The binder covered a largely helical surface of an HdeA/HdeB family protein from Hyphomicrobiales, where methionines and aromatic side chains lay among serines and glutamines. All complexes described here were modelled, and every binding outcome was a prediction drawn from them rather than a measurement.

Target sequence: MFFRNALVAATVSFSAFAAHAADPIGIPACDDFLTKYEACISGKVPEAQKSMFQGQIDQMRKSWTDLAKNPQTKPSMEAMCKSSSDQMKTAVSAYGCTF

Starting binder, a nanobody: QVQLQESGGGLVQAGGSLRLSCAASGSSLNIVLSGWYRQAPGKEREFVAGIGSSGDTKYADSVKGRFTISRDNAKNTVYLQMNSLKPEDTAVYYCAVFVLRRISGDVPIFTVDGYWGQGTQVTVSS

Co-folded model of the target and the binder:
């Protein structure tokens, strides 16, 4: 049974083939913060804790993405992300992250 | 749990003014965004104004220059000052607040939870 070729078929998504960093939300305050927060986790957080912090980011990115796609909440997402990020920074301040 | 109490709606003649209030109560409220929304009969709910905890504001184009959102942090209350009211401003006005929560653990987890008021009727007669 040679469904290792399915591996070949999995590369069928060649338009999605670009290296998969998380898609931007399209709101500058949200995207800038998440980029810096991920860099902090990658560079400053001990290896044993990285997966938990990445899980936090994944949940927040999904939440902000959903709110940014909702026509009712999209207009205020810049303010939402700025306010949220100002407080989320404290969770990693002990690691020496800068924003 | 967050509880919202809206007030200040009512009947007003065109050109008049109203001030809506939305008081939030609950323990450890970390409100990162407060907003006002409205829904006229037969229409979808639409954004009116929002204010972040950093003071940034945003307005729908239809209300810009006539409505002002503000907040009083000591009272956990957000206001909508509505001036130069028009019949087309007639709607049920909803307050919403968005709370950033920190869930304890080895690594804190943040969530944003949205809470909505019951709505207050604003009727602008011509």

Numbering runs sequentially along each chain, without an antibody scheme. The nanobody's CDR1 and CDR2 loops sat around target Ser83, its framework met target Gln72 and Pro75, and its long CDR3 reached across to target Met52 and Phe53.

## Trial 1: L100V

Within the binder, the L100V mutation greatly decreased predicted affinity. Leu100 in CDR3 had rested against target Ser84 and Gln87, and with valine the binder could not be placed confidently. The shorter side chain may have failed to reach that helix.

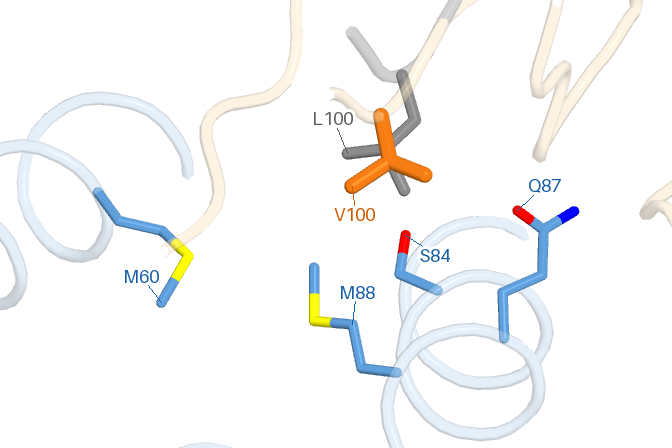
L100V beside target Ser84, Gln87 and Met88, with the old side chain gray, the new one orange and target residues blue. These views use one predicted model apiece and draw its polar contacts as dashes; the description keeps to bonds found in a majority of the models.

## Trial 2: S53D

Predicted affinity for the S53D variant stayed about the same. In CDR2, aspartate kept the backbone hydrogen bond to target Ser83 but traded serine's side-chain bond to that residue for one to target Gln87. The exchange was apparently even and was not retained.

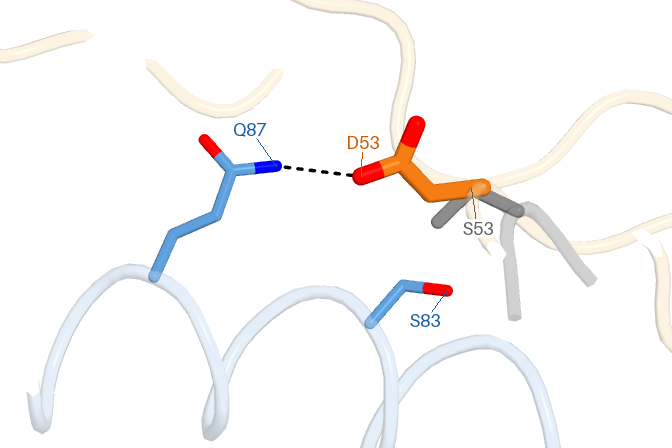
S53D with target Ser83 and Gln87.

## Trial 3: D56V and L100Y

Grafting D56V and L100Y onto the starting design sharply loosened its predicted grip. No reliable complex emerged. Valine could not form the salt bridge from CDR2 Asp56 to target Lys82, and tyrosine may have crowded Leu100's site, but the effects could not be separated.

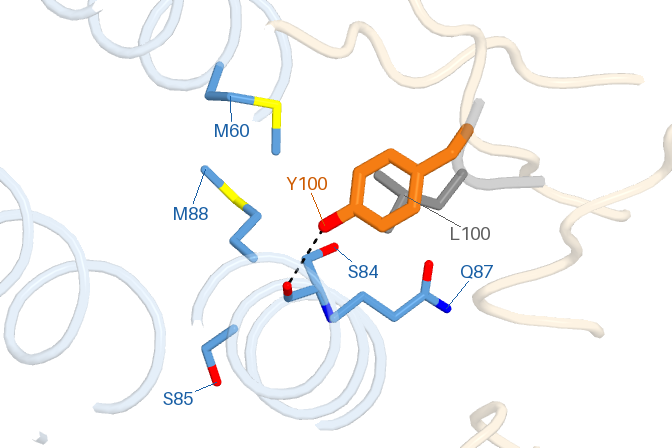
L100Y with target Ser84, Gln87 and Met88.

## Trial 4: L33N

L33N was predicted to render the binder far less potent than the starting design. Leu33 in CDR1 had touched target Ser76 and Met80, whereas the mutant found no convincing placement. A polar amide was probably a poor partner for methionine.

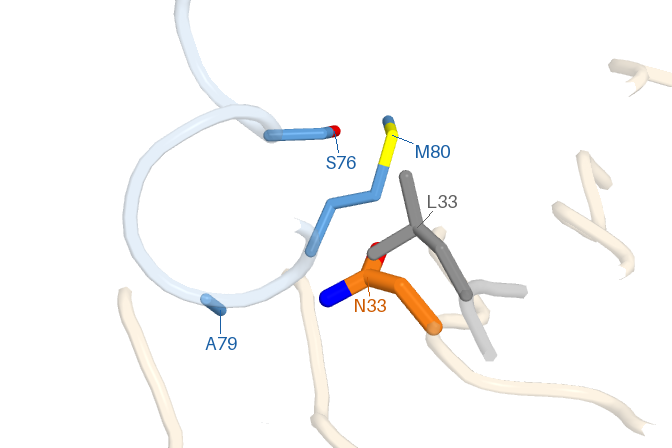
L33N with target Ser76, Ala79 and Met80.

## Trial 5: L100R

Once the binder acquired L100R, the complex was expected to be much less stable. Its geometry became uncertain. Arginine likely brought too much length and charge to the spot where leucine had met target Ser84 and Gln87.

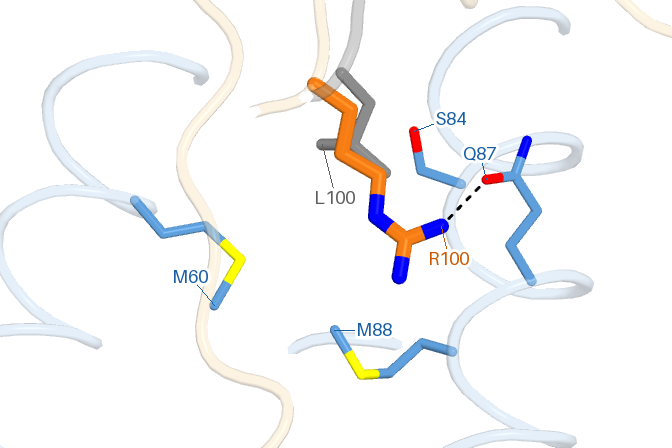
L100R with target Met60, Ser84, Gln87 and Met88.

## Trial 6: L100R and V107P

The mutant carrying L100R and V107P was predicted to bind far less avidly than the starting design. Val107 in CDR3 had contacted target Met52 and Phe53, but no dependable arrangement remained. Since L100R alone had a similar effect, proline's contribution was unknown.

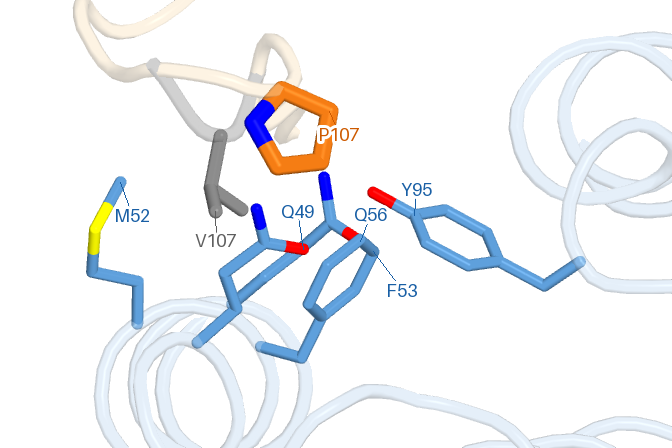
V107P with target Gln49, Met52 and Phe53.

## Trial 7: L33T

The L33T mutation greatly decreased the binder's computed affinity. As with asparagine, the binding mode was unresolved, again suggesting that a polar group was unwelcome where leucine had met target Met80.

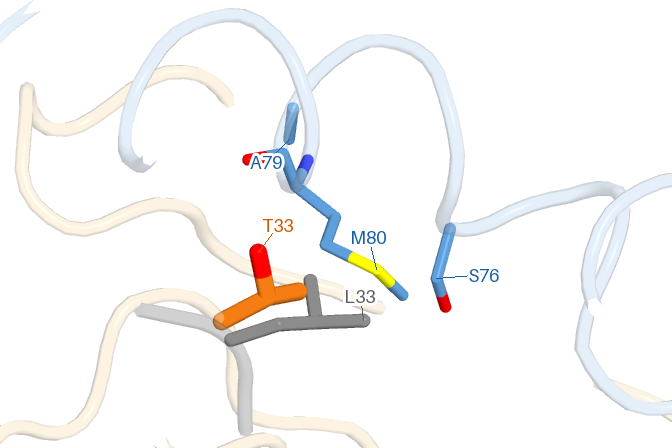
L33T with target Ser76, Ala79 and Met80.

## Trial 8: L33V

Predicted affinity for the L33V variant went up, making it the best design so far. Valine kept leucine's contact with target Met80 and touched Ala79 instead of Ser76. Binder Tyr37 gained a hydrogen bond to target Ser76, and binder Ile109 met target Phe53. Valine resembles threonine with a methyl replacing the hydroxyl, so the site appeared to favor a compact, nonpolar side chain.

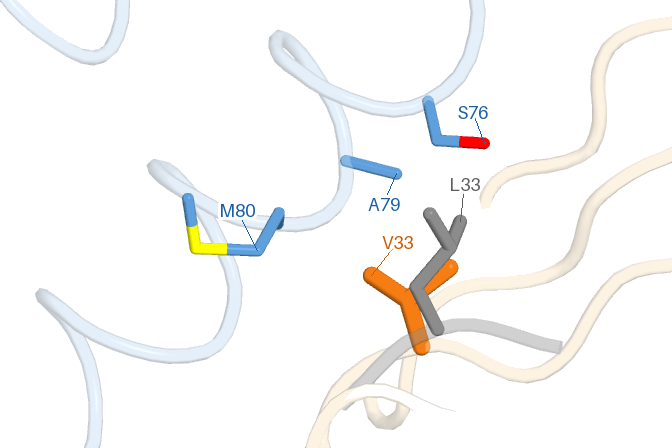
L33V with target Ser76, Ala79 and Met80.

## Trial 9: S53P

Adding S53P to the L33V design greatly loosened its modelled grip. Binder Ser53 had hydrogen-bonded to target Ser83 through backbone and side chain, while the mutant had no trustworthy placement. Proline lacks both an amide hydrogen and a hydroxyl, and its ring may also have distorted CDR2.

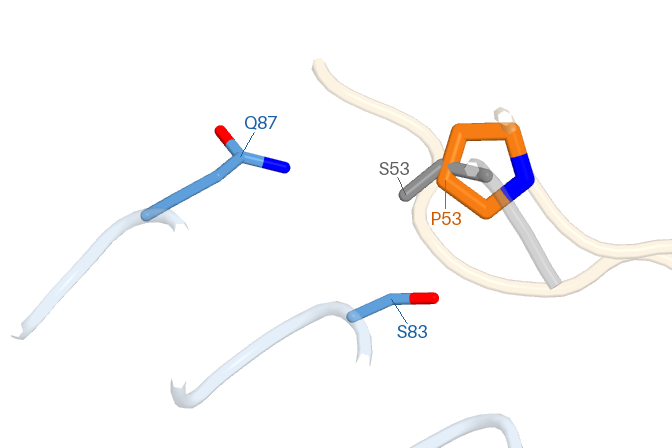
S53P with target Ser83 and Gln87.

## Trial 10: F98I and T111S

Together, F98I and T111S were predicted to make the binder less potent than the best design so far. Phe98 in CDR3 had spanned target Leu67, Thr73 and Met80, but isoleucine reached only Met80, with which binder Val112 also lost contact. Binder position 111 had no steady partner in either form, so losing the ring was the likelier, though unisolated, cause.

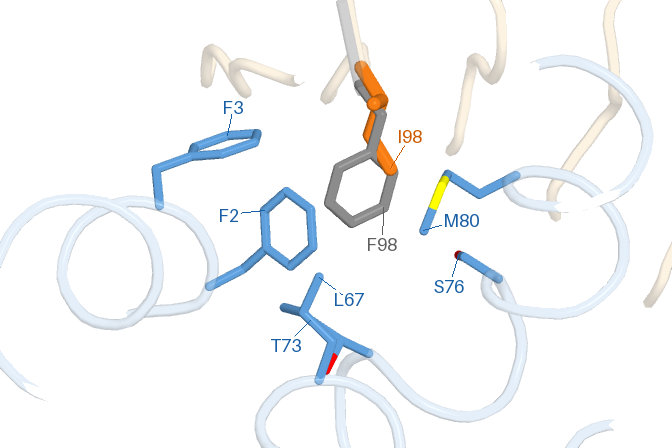
F98I with target Leu67, Thr73 and Met80.

## Trial 11: P108L

With P108L in the binder, the modelled complex was much less stable. In the best design so far, CDR3 Pro108 lay against target Phe53, Ala91 and Tyr95. Leucine exchanged Ala91 for Val92 and made a backbone hydrogen bond to the target's Tyr37. However, binder Val107 lost target Gln49 and Phe53, and binder Phe98 lost target Leu67, suggesting that proline's rigidity had organized the loop.

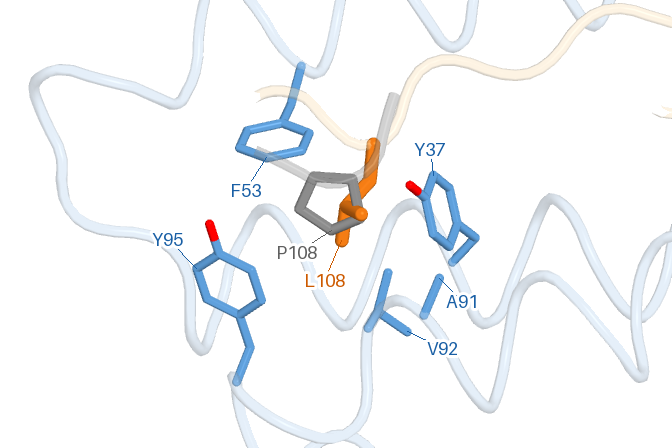
P108L with target Tyr37, Phe53, Val92 and Tyr95.

## Trial 12: D56E and P108Y

The D56E and P108Y mutant was expected to bind far less avidly than the best design so far. Glutamate only grazed target Ala79 and Lys82, giving up aspartate's salt bridge, although binder Ser54 gained a hydrogen bond to target Asp86. Tyrosine retained target Phe53 and Tyr95 but not Ala91. Binder Ile109 lost target Phe53, and binder Phe110 lost its backbone bond to target Gln56. Removing proline may again have unsettled CDR3, though neither mutation was tested alone.

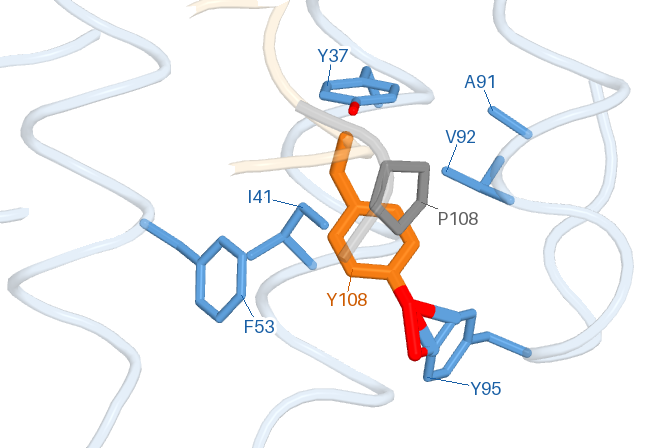
P108Y with target Phe53, Ala91 and Tyr95.

## Trial 13: G105R and I109L

Within CDR3, G105R and I109L together increased predicted affinity, and both were carried forward. Neither glycine nor arginine at 105 engaged the target steadily, and leucine, like isoleucine, met target Met52, Phe53 and Gln56. Binder Asp56 even lost its salt bridge to target Lys82. The contacts did not explain the gain or show which mutation mattered.

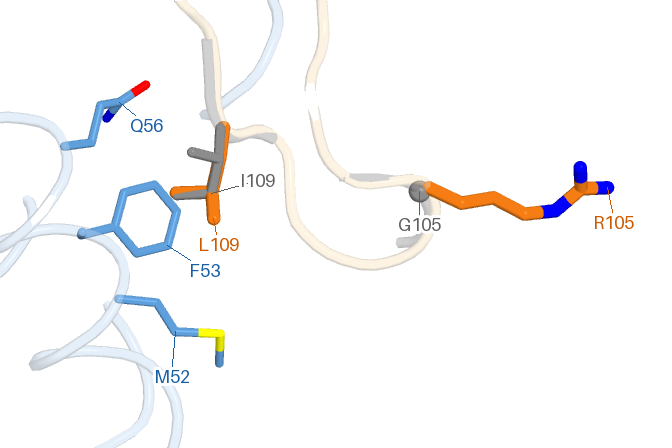
I109L and G105R with target Met52, Phe53 and Gln56.

## Trial 14: G114L

Computed affinity for the G114L variant rose, and it became the best design so far. Glycine at this CDR3 position had no lasting target contact, whereas leucine brushed target Leu67 and Thr73, and binder Phe98 gained contact with target Ser76. Leucine may have extended the nonpolar patch or steadied the loop, since it allows less backbone freedom than glycine.

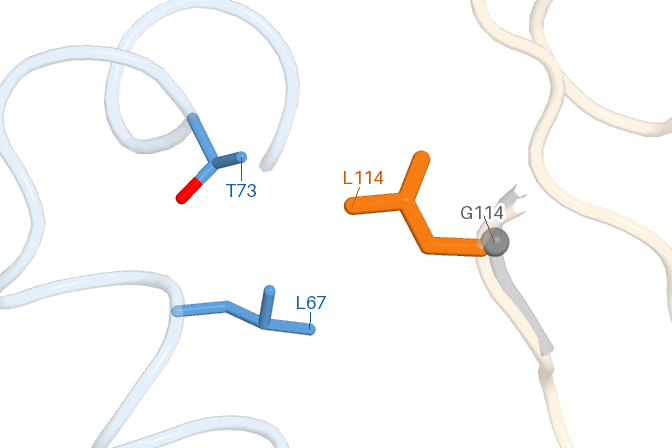
G114L with target Leu67 and Thr73.

## Trial 15: S53Q

Grafting S53Q onto the best design so far left its predicted grip essentially unchanged. Like aspartate, glutamine preserved the backbone bond to target Ser83 and moved the side-chain bond to target Gln87, while binder Phe98 picked up target Thr73. The backbone interaction seemed to matter more than the choice of polar side chain, and serine stayed.

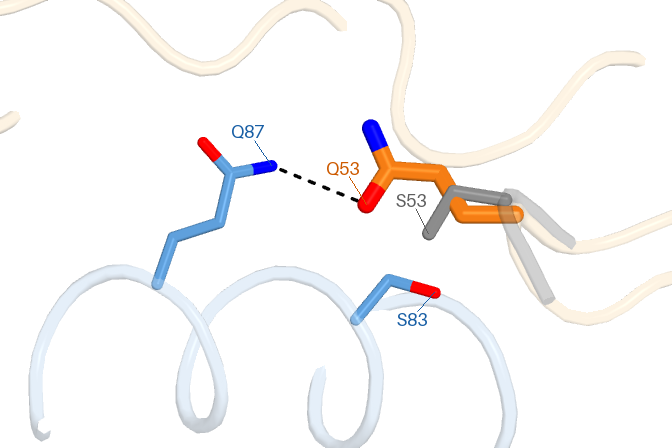
S53Q with target Ser83 and Gln87.

## Trial 16: F98L

F98L was predicted to leave the binder far less potent than the best design so far. Leucine held target Leu67 and Met80 but lost Ser76. Binder Tyr37 shifted its hydrogen bond from target Ser76 to the backbone of Gln72, and binder Ser53 gained one to target Gln87. Farther away, binder Val107 and Pro108 lost target Met52 and Phe53, respectively. The broad aromatic ring probably seated the interface in a way that neither leucine nor isoleucine could.

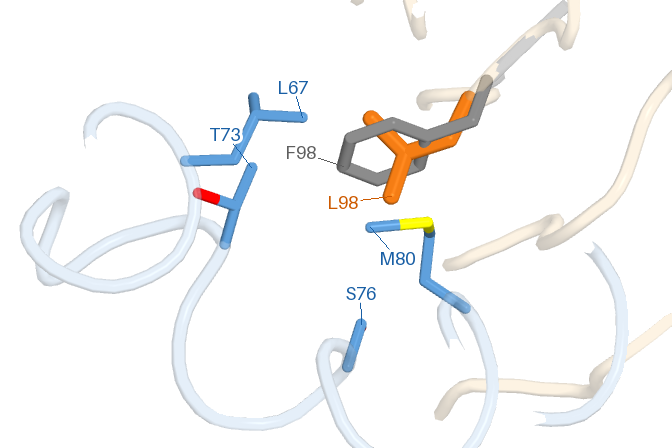
F98L with target Leu67, Ser76 and Met80.

## Trial 17: V32A and L100F

When the binder acquired V32A and L100F, the complex was predicted to be less stable. In CDR1, alanine kept the backbone bond to target Ser83 but lost valine's packing there. Phenylalanine retained target Ser84 and Gln87 while exchanging Met88 for Ser83, and binder Phe110 gained target Gln87. Lost packing at either mutated position could have been responsible.

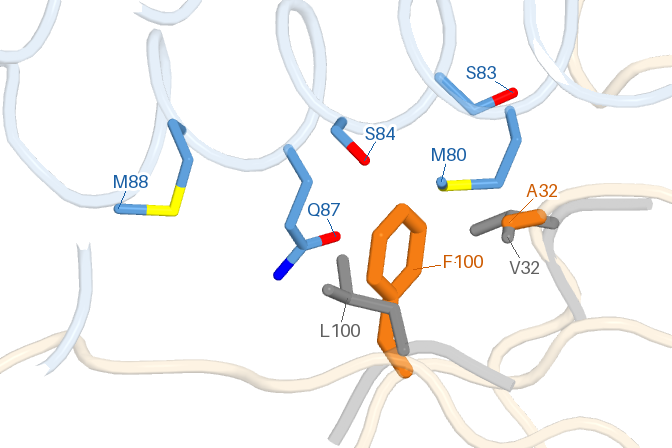
L100F and V32A with target Ser83, Ser84, Gln87 and Met88.

## Trial 18: S54N and D106R

The S54N and D106R mutant was expected to bind about as avidly as the best design so far, and was not kept. Neither original residue had a steady target partner. Asparagine in CDR2 only skimmed target Ser83, arginine in CDR3 remained unengaged, and binder Phe98 lost target Leu67 at no evident cost.

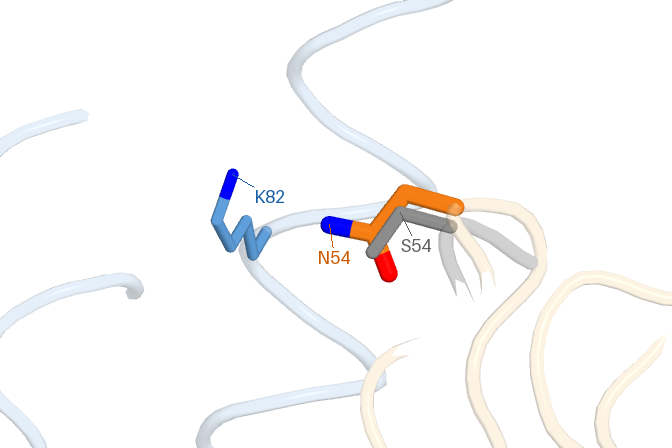
S54N with target Lys82.

## The resulting design

The best design overall came from trial 14 and carried L33V, G105R, I109L and G114L. Its interface was modelled confidently, and its predicted binding was far better than that of the starting design.

Final sequence: QVQLQESGGGLVQAGGSLRLSCAASGSSLNIVVSGWYRQAPGKEREFVAGIGSSGDTKYADSVKGRFTISRDNAKNTVYLQMNSLKPEDTAVYYCAVFVLRRISRDVPLFTVDLYWGQGTQVTVSS

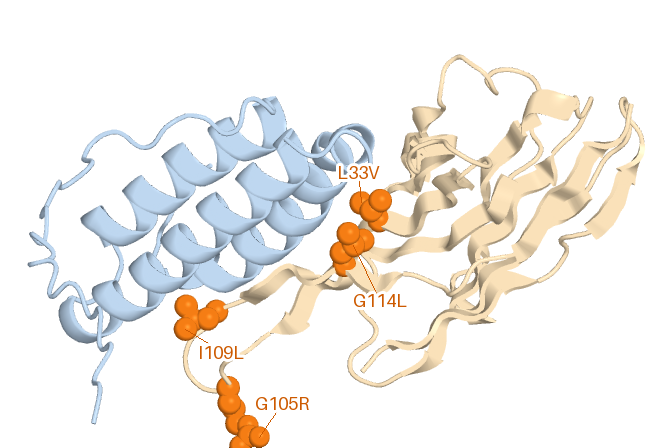
The whole final complex, with the target pale blue, the binder pale orange and side chains that differ from the start as orange spheres.

The predictions favored closely fitted nonpolar side chains on the binder: a compact valine at 33 against target Ala79 and Met80, phenylalanine at 98 across target Leu67, Ser76 and Met80, and leucine at 100 against target Ser84, Gln87 and Met88. They also favored proline at 108 beside target Phe53 and Tyr95, leucine at 114, and Arg105 with Leu109 as a pair. Binder positions 32 and 53 held target Ser83 through backbone hydrogen bonds, and 53 accepted serine, aspartate or glutamine.

By the same predictions, the changes to avoid in the binder were polar residues at 33, proline at 53, aliphatic replacements for the ring at 98, shorter, bulkier or charged residues at 100, and large side chains in place of Pro108.